# Supplementary Note: Stepwise Substitutions in a Minibinder Against a HAD Domain-Containing Protein

Target, HAD domain-containing protein from *Betaproteobacteria*: MWNLDMTILFLDFDGVLHPNGAFRHSNGKIVLDADGHDLFEHAELLAGILDPHPRVKIVLSTSWVPTLGFATAKECLPVALQRRLVGTTWQGARIKLTWDSMTRYQQINSYVARRRLTNWIAVDDNDIGWPADKRQHLVHTNEWGGLGDTKAQQNLIDWLERLKED

Starting binder, 73 residues: SKEEFLQKVFEEIDRADLTPAEKERFKRIFKKNLALAGPGSRWTPITYKGYSPHARRILDELLERIYLWFKNQ

All structures and outcomes below are computed, not measured: a model predicts each complex, and its confidence in the interface stands in for binding.

## Step 1: G38S and T44S

The interaction between the target and the G38S, T44S variant is predicted to suffer, and the starting design remains the incumbent. G38, in the loop after helix 2, touches nothing on the target, and neither does S38. T44, on the binder's short strand, pairs backbone to backbone with target R24, and S44 keeps that pairing. The visible losses are at the binder's K49, which gives up a backbone hydrogen bond to N20 and its contact with D125. Neither substitution explains them directly.

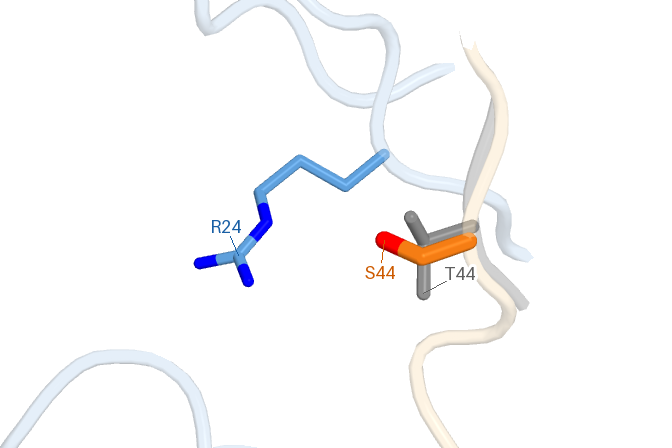
Close-up of T44S, with the old side chain in gray, the new one in orange and target residue R24 in blue. These views use one predicted model apiece and draw its polar contacts as dashes; only those that persist from model to model count as bonds in the text.

## Step 2: G40D

With G40D in place, the target is predicted to be engaged far worse than by the incumbent, which is retained. G40 sits in the loop before the strand and makes a backbone hydrogen bond to target S26. D40 keeps that bond, but its new side chain finds no partner, and K49 loses its contact with D125. One plausible reason is that glycine's flexibility suits this loop and any side chain restricts it.

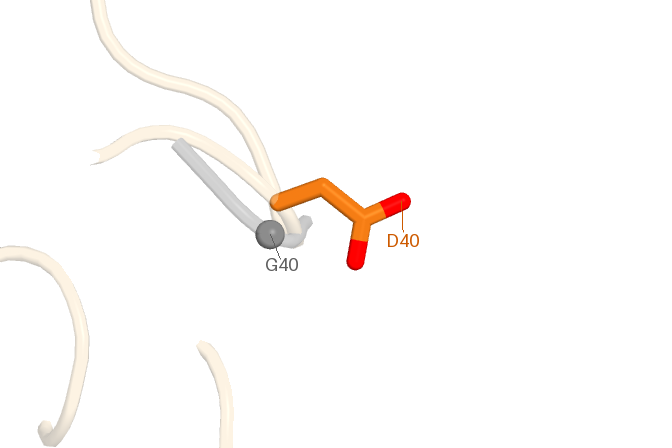
Close-up of G40D; no target residue is close enough to be drawn.

## Step 3: K32E and N33H

The reading on K32E, N33H is a probable gain in affinity, by prediction, and this variant becomes the incumbent. Both positions lie on helix 2. K32 bonds through its side chain to the backbone of target L32 and forms a salt bridge with D35; E32 instead places a negative charge near D33 and D35, which looks unfavorable. N33 only grazes target F23, whereas H33 rests fully against it. The aromatic contact may outweigh the charge clash, but the two substitutions are not separated.

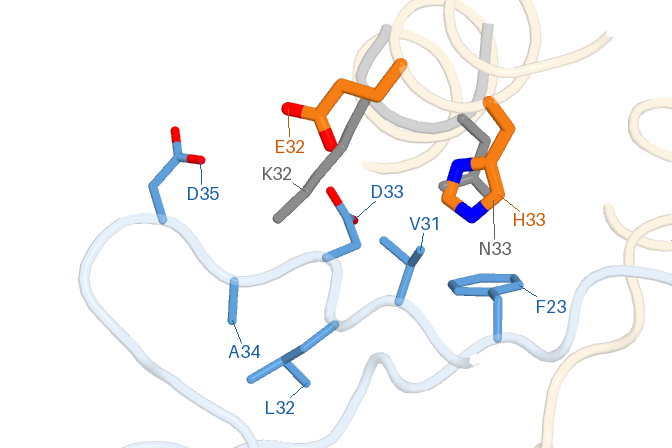
Close-up of K32E and N33H, with target residues F23, V31, L32, D33, A34 and D35.

## Step 4: E32D, L59F and L63I

Entry: E32D, L59F, L63I, binder against the target, a large predicted regression from the incumbent, which stays. In the incumbent, E32 lies near the like-charged D33 and D35, while L59 and L63, on helix 3, both rest against target F23. The model finds no reliable placement for the variant, so there are no new contacts to interpret. D32 keeps the negative charge, and the two helix 3 changes alter the shape of the surface facing F23; which matters most cannot be told.

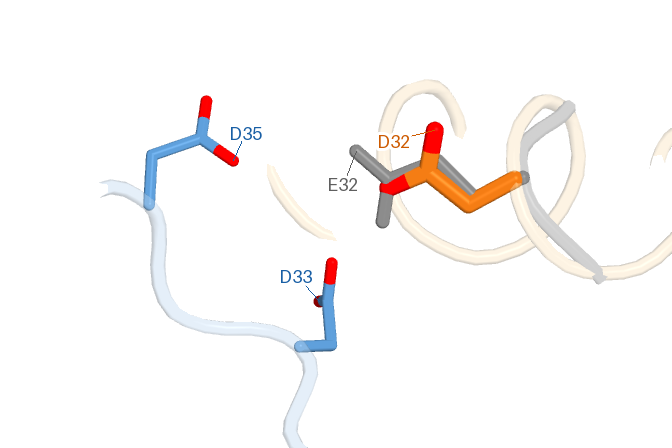
Close-up of E32D, with the variant laid onto the earlier design's pose and target residues D33 and D35.

## Step 5: R25Y and L63R

The interaction between the target and the R25Y, L63R variant is predicted to suffer badly, and the incumbent is unchanged. R25, on helix 2, hydrogen-bonds through its side chain to the backbone of target N20, and L63 covers F23. The variant has no dependable predicted pose. A charged arginine is a poor match for the greasy ring of F23, which may contribute, but the effect of R25Y is not isolated.

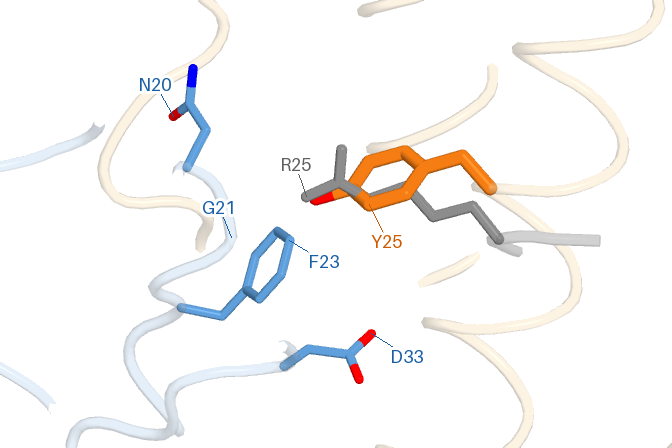
Close-up of R25Y, with target residues N20, G21, F23 and D33.

## Step 6: E32R and L63Q

With E32R, L63Q in place, the target is predicted to be engaged worse than by the incumbent, which is kept. R32 looks productive: it forms salt bridges with D33 and D35 and bonds to the backbone of L32. Q63, however, hardly meets F23. Elsewhere R28 loses its salt bridge with D33, W43 its contact with R24, and I46 its backbone hydrogen bond to S63. Polar Q63 probably suits F23 less well than leucine, though the pair is tested only together.

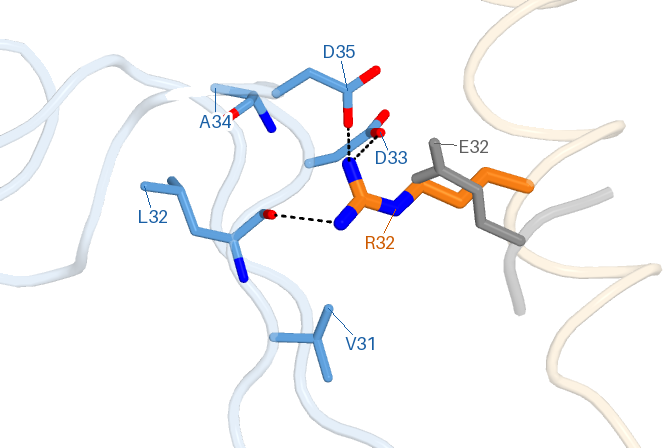
Close-up of E32R, with target residues V31, L32, D33, A34 and D35.

## Step 7: W43N, I46D and L63I

The reading on W43N, I46D, L63I is a probable loss in affinity, predicted to be large, and the incumbent stands. W43, on the strand, spans target F23, R24, H25 and V31. I46, in the loop just after it, sits among A22, F23, I30 and W64, and L63 touches F23. No trustworthy pose emerges for the variant. Two of the three changes put polar or charged groups where the target offers largely hydrophobic surface, a likely but unseparated cause.

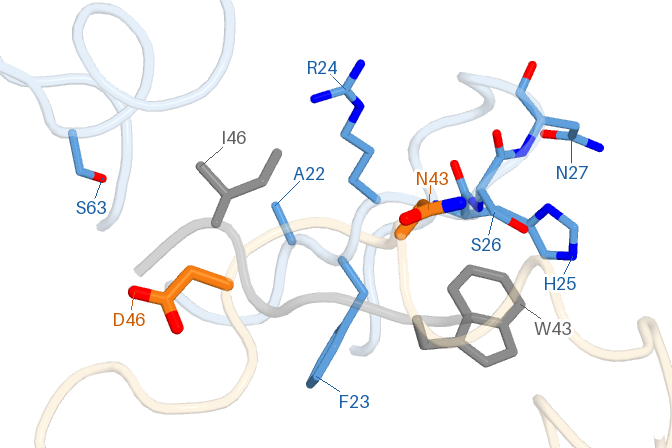
Close-up of W43N and I46D, with the variant laid onto the earlier design's pose and target residues A22, F23, R24, H25, S26, N27 and S63.

## Step 8: R28H and P45E

Entry: R28H, P45E, binder against the target, a large predicted regression from the incumbent, which is not replaced. R28, on helix 2, forms a salt bridge with target D33; H28 retains only a hydrogen bond to it. P45, on the strand, lies against F23, and so does E45. I29 loses D33 and W43 loses F23. A charged glutamate beside F23 is a plausible burden, but the substitutions share the result.

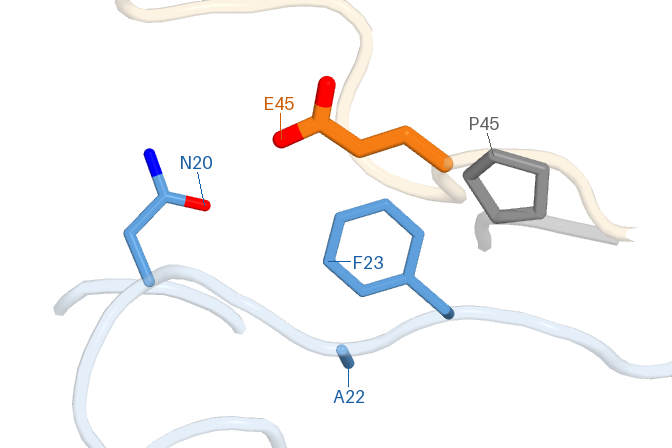
Close-up of P45E, with target residues N20, A22 and F23.

## Step 9: R28K

The interaction between the target and the R28K variant is predicted to be essentially unaffected, so the incumbent is retained. R28 pairs with D33; K28 forms salt bridges with both D33 and D35, while I29 loses its contact with D33. Both side chains are positively charged, which is probably why they are interchangeable beside these acids.

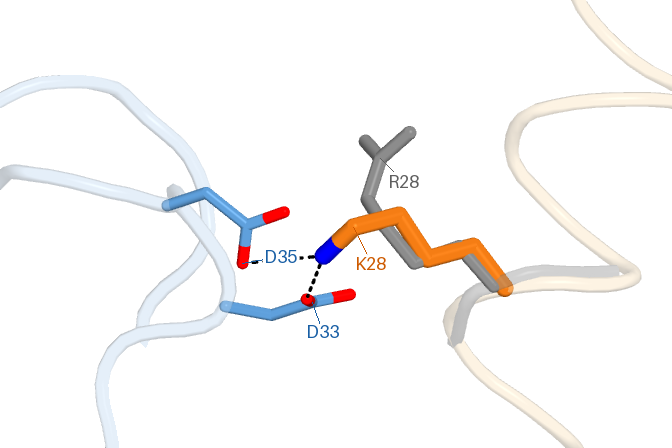
Close-up of R28K, with target residues D33 and D35.

## Step 10: W43N and T47I

With W43N, T47I in place, the target is predicted to be engaged far worse than by the incumbent, which remains. W43 provides the broad contact with F23, R24, H25 and V31, and T47, in the following loop, touches D14. The variant yields no pose firm enough to read. Asparagine is smaller than tryptophan and lacks its aromatic surface, a likely handicap, but T47I may also contribute.

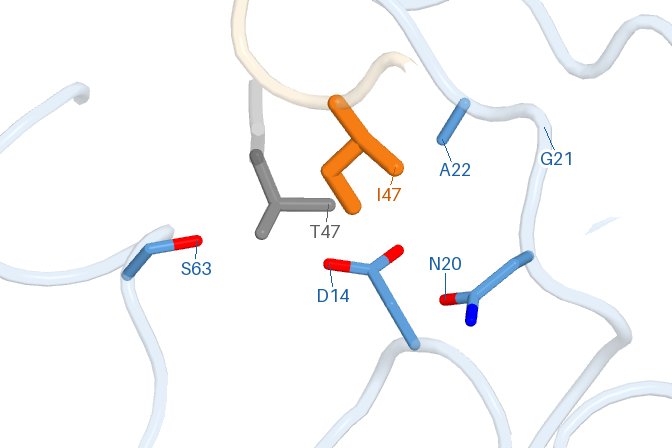
Close-up of T47I, with target residues D14, N20, G21, A22 and S63.

## Step 11: S41H

The reading on S41H is a probable loss in affinity, predicted to be large, and the incumbent holds. S41, in the loop before the strand, hydrogen-bonds to target H25 and rests against it. With H41 the model no longer commits to a pose, so the contacts cannot explain the result. Histidine is much bulkier than serine, and size may be the problem.

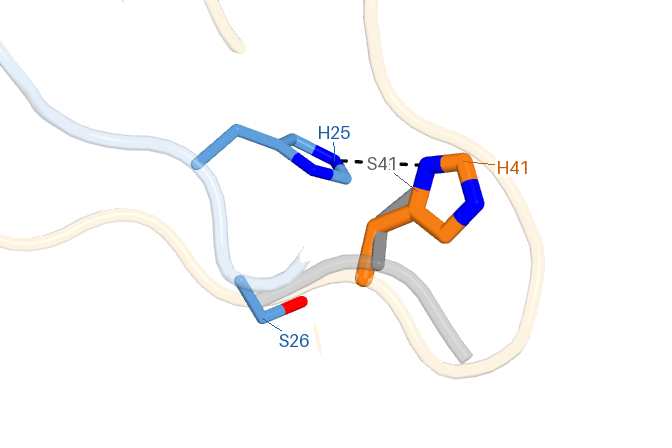
Close-up of S41H, with target residues H25 and S26.

## Step 12: W43Y

Entry: W43Y, binder against the target, a large predicted regression from the incumbent, which stays in place. Here position 43 changes alone. W43 touches F23, R24, H25 and V31; Y43 keeps only H25, and L59 also loses F23. New polar contacts from R25 to E143 and from R28 to the backbone of D33 do not compensate. Tyrosine is aromatic too, so the smaller ring is the likelier weakness.

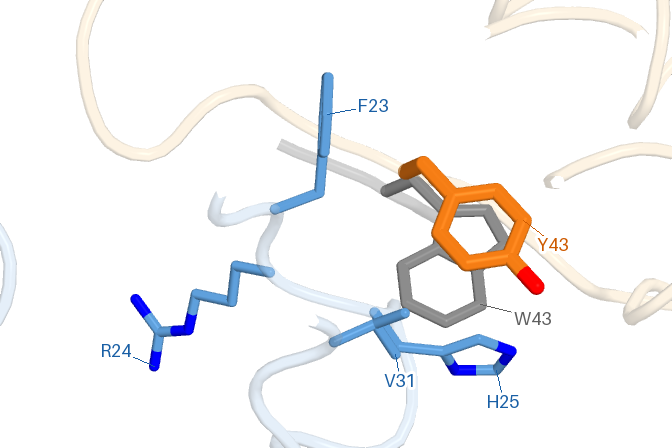
Close-up of W43Y, with target residues F23, R24, H25 and V31.

## Step 13: T44M and L63R

The interaction between the target and the T44M, L63R variant is predicted to suffer badly, and the incumbent is unchanged. T44 pairs with R24 through its backbone, and L63 lies against F23. The variant has no reliable pose. Arginine's charge is again a plausible mismatch for F23, but T44M is not ruled out.

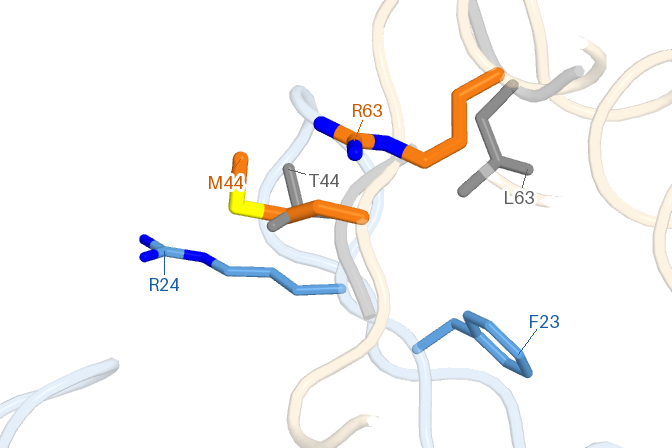
Close-up of T44M and L63R, with target residues F23 and R24.

## Step 14: I46L

With I46L in place, the target is predicted to be engaged better than by the incumbent, and the variant takes over that role. I46 contacts A22, F23, I30 and W64. L46 keeps all of these, along with its backbone hydrogen bonds to A22 and S63, and adds R24, T67 and L68. I29 loses D33. Leucine is the same size as isoleucine but branches differently, which probably lets it reach more of this pocket.

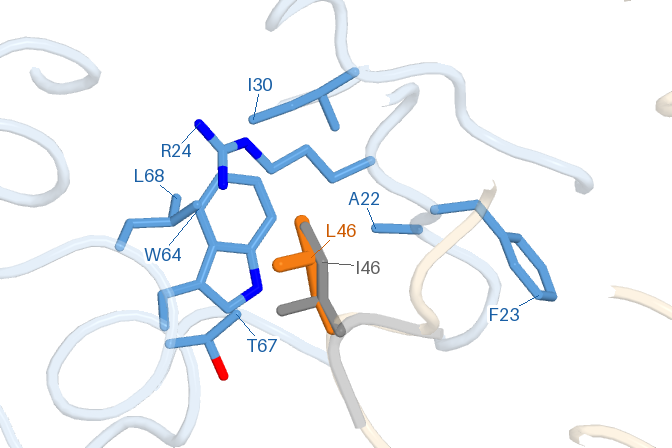
Close-up of I46L, with target residues A22, F23, R24, I30, W64, T67 and L68.

## Step 15: G40D

The reading on G40D, now tried beside L46, is a probable loss in affinity, by prediction, and the incumbent is kept. The backbone hydrogen bond to S26 again survives, and I29 even regains D33. The contacts therefore do not explain the drop; lost glycine flexibility remains a possible cause.

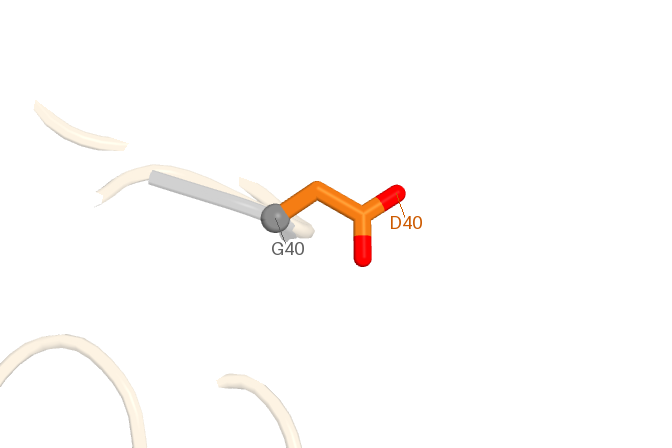
Close-up of G40D; no target residue is close enough to be drawn.

## Step 16: A21S, E32K and H33L

Entry: A21S, E32K, H33L, binder against the target, a predicted improvement on the incumbent, which this variant replaces. All three positions are on helix 2. Position 21 touches nothing before or after. K32 removes the like charge near D33 and D35, rests against V31 and bonds through its side chain to the backbone of L32. L33 keeps the contact with F23. I29 regains D33, while L46 loses F23. Relief of charge repulsion is a reasonable explanation, though not an isolated one.

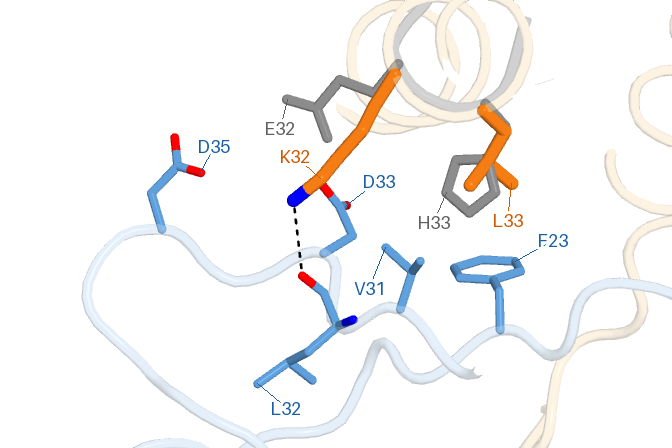
Close-up of E32K and H33L, with target residues F23, V31, L32, D33 and D35.

## Step 17: I29F and L59T

The interaction between the target and the I29F, L59T variant is predicted to suffer badly, and the incumbent stays. I29 touches F23 and D33; F29 keeps both and adds V31. T59 still meets F23. Yet L33 loses F23, L36 loses V31, and R28 switches its salt bridge from D33 to D35. The bulkier F29 may displace its neighbors, but L59T is not excluded.

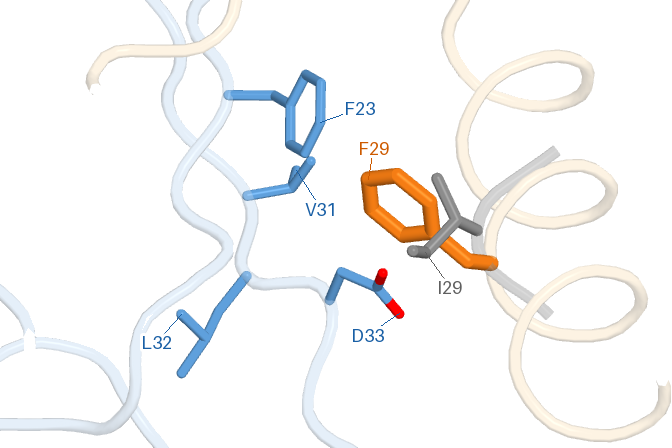
Close-up of I29F, with the old binder laid onto the new pose and target residues F23, V31, L32 and D33.

## Step 18: L36F, P45V and K49D

With L36F, P45V, K49D in place, the target is predicted to be engaged far worse than by the incumbent, which is retained. F36 still covers V31 and adds K29, and V45 still meets F23. K49, in the loop after the strand, forms salt bridges with D12 and D125; D49 has only a hydrogen bond to N126. Reversing the charge beside these acids is the likeliest harm, though the three changes are inseparable.

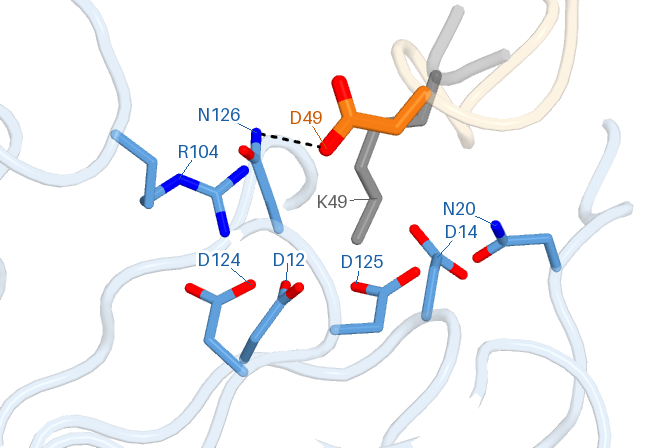
Close-up of K49D, with target residues D12, D14, N20, R104, D124, D125 and N126.

## Final design

The best design is the step 16 variant, predicted to be far better than the start. It differs from the starting binder by A21S, N33L and I46L; position 32 is lysine again.

Final binder: SKEEFLQKVFEEIDRADLTPSEKERFKRIFKKLLALAGPGSRWTPLTYKGYSPHARRILDELLERIYLWFKNQ

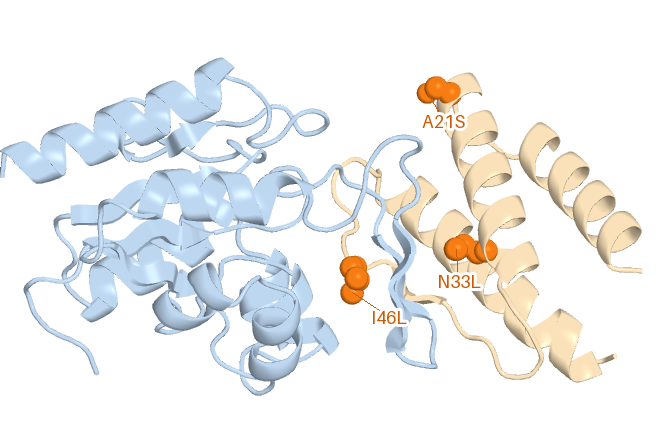
The whole final complex, with the target in pale blue, the binder in pale orange and the side chains that differ from the start as orange spheres.

## What this target wants from a binder

The predictions favor a hydrophobic surface around target F23, supplied by I29, L33, P45, L59 and L63, with W43 reaching across to V31. W43 has the clearest support, since even tyrosine alone fares far worse. At 46, leucine is preferred to isoleucine beside I30, W64, T67 and L68. Every variant altering L63 loses, but always in company.

Near D33 and D35, a positive charge at 28 is favored, as lysine or arginine. Position 32 is less certain: glutamate arrives in one improved combination and lysine in another. K49 appears suited to D12 and D125, though its reversal is tested only alongside other changes.

The connecting loop favors G40 and small S41. The predictions advise against aspartate at 40 and histidine at 41, and, more tentatively, against polar or charged side chains facing F23.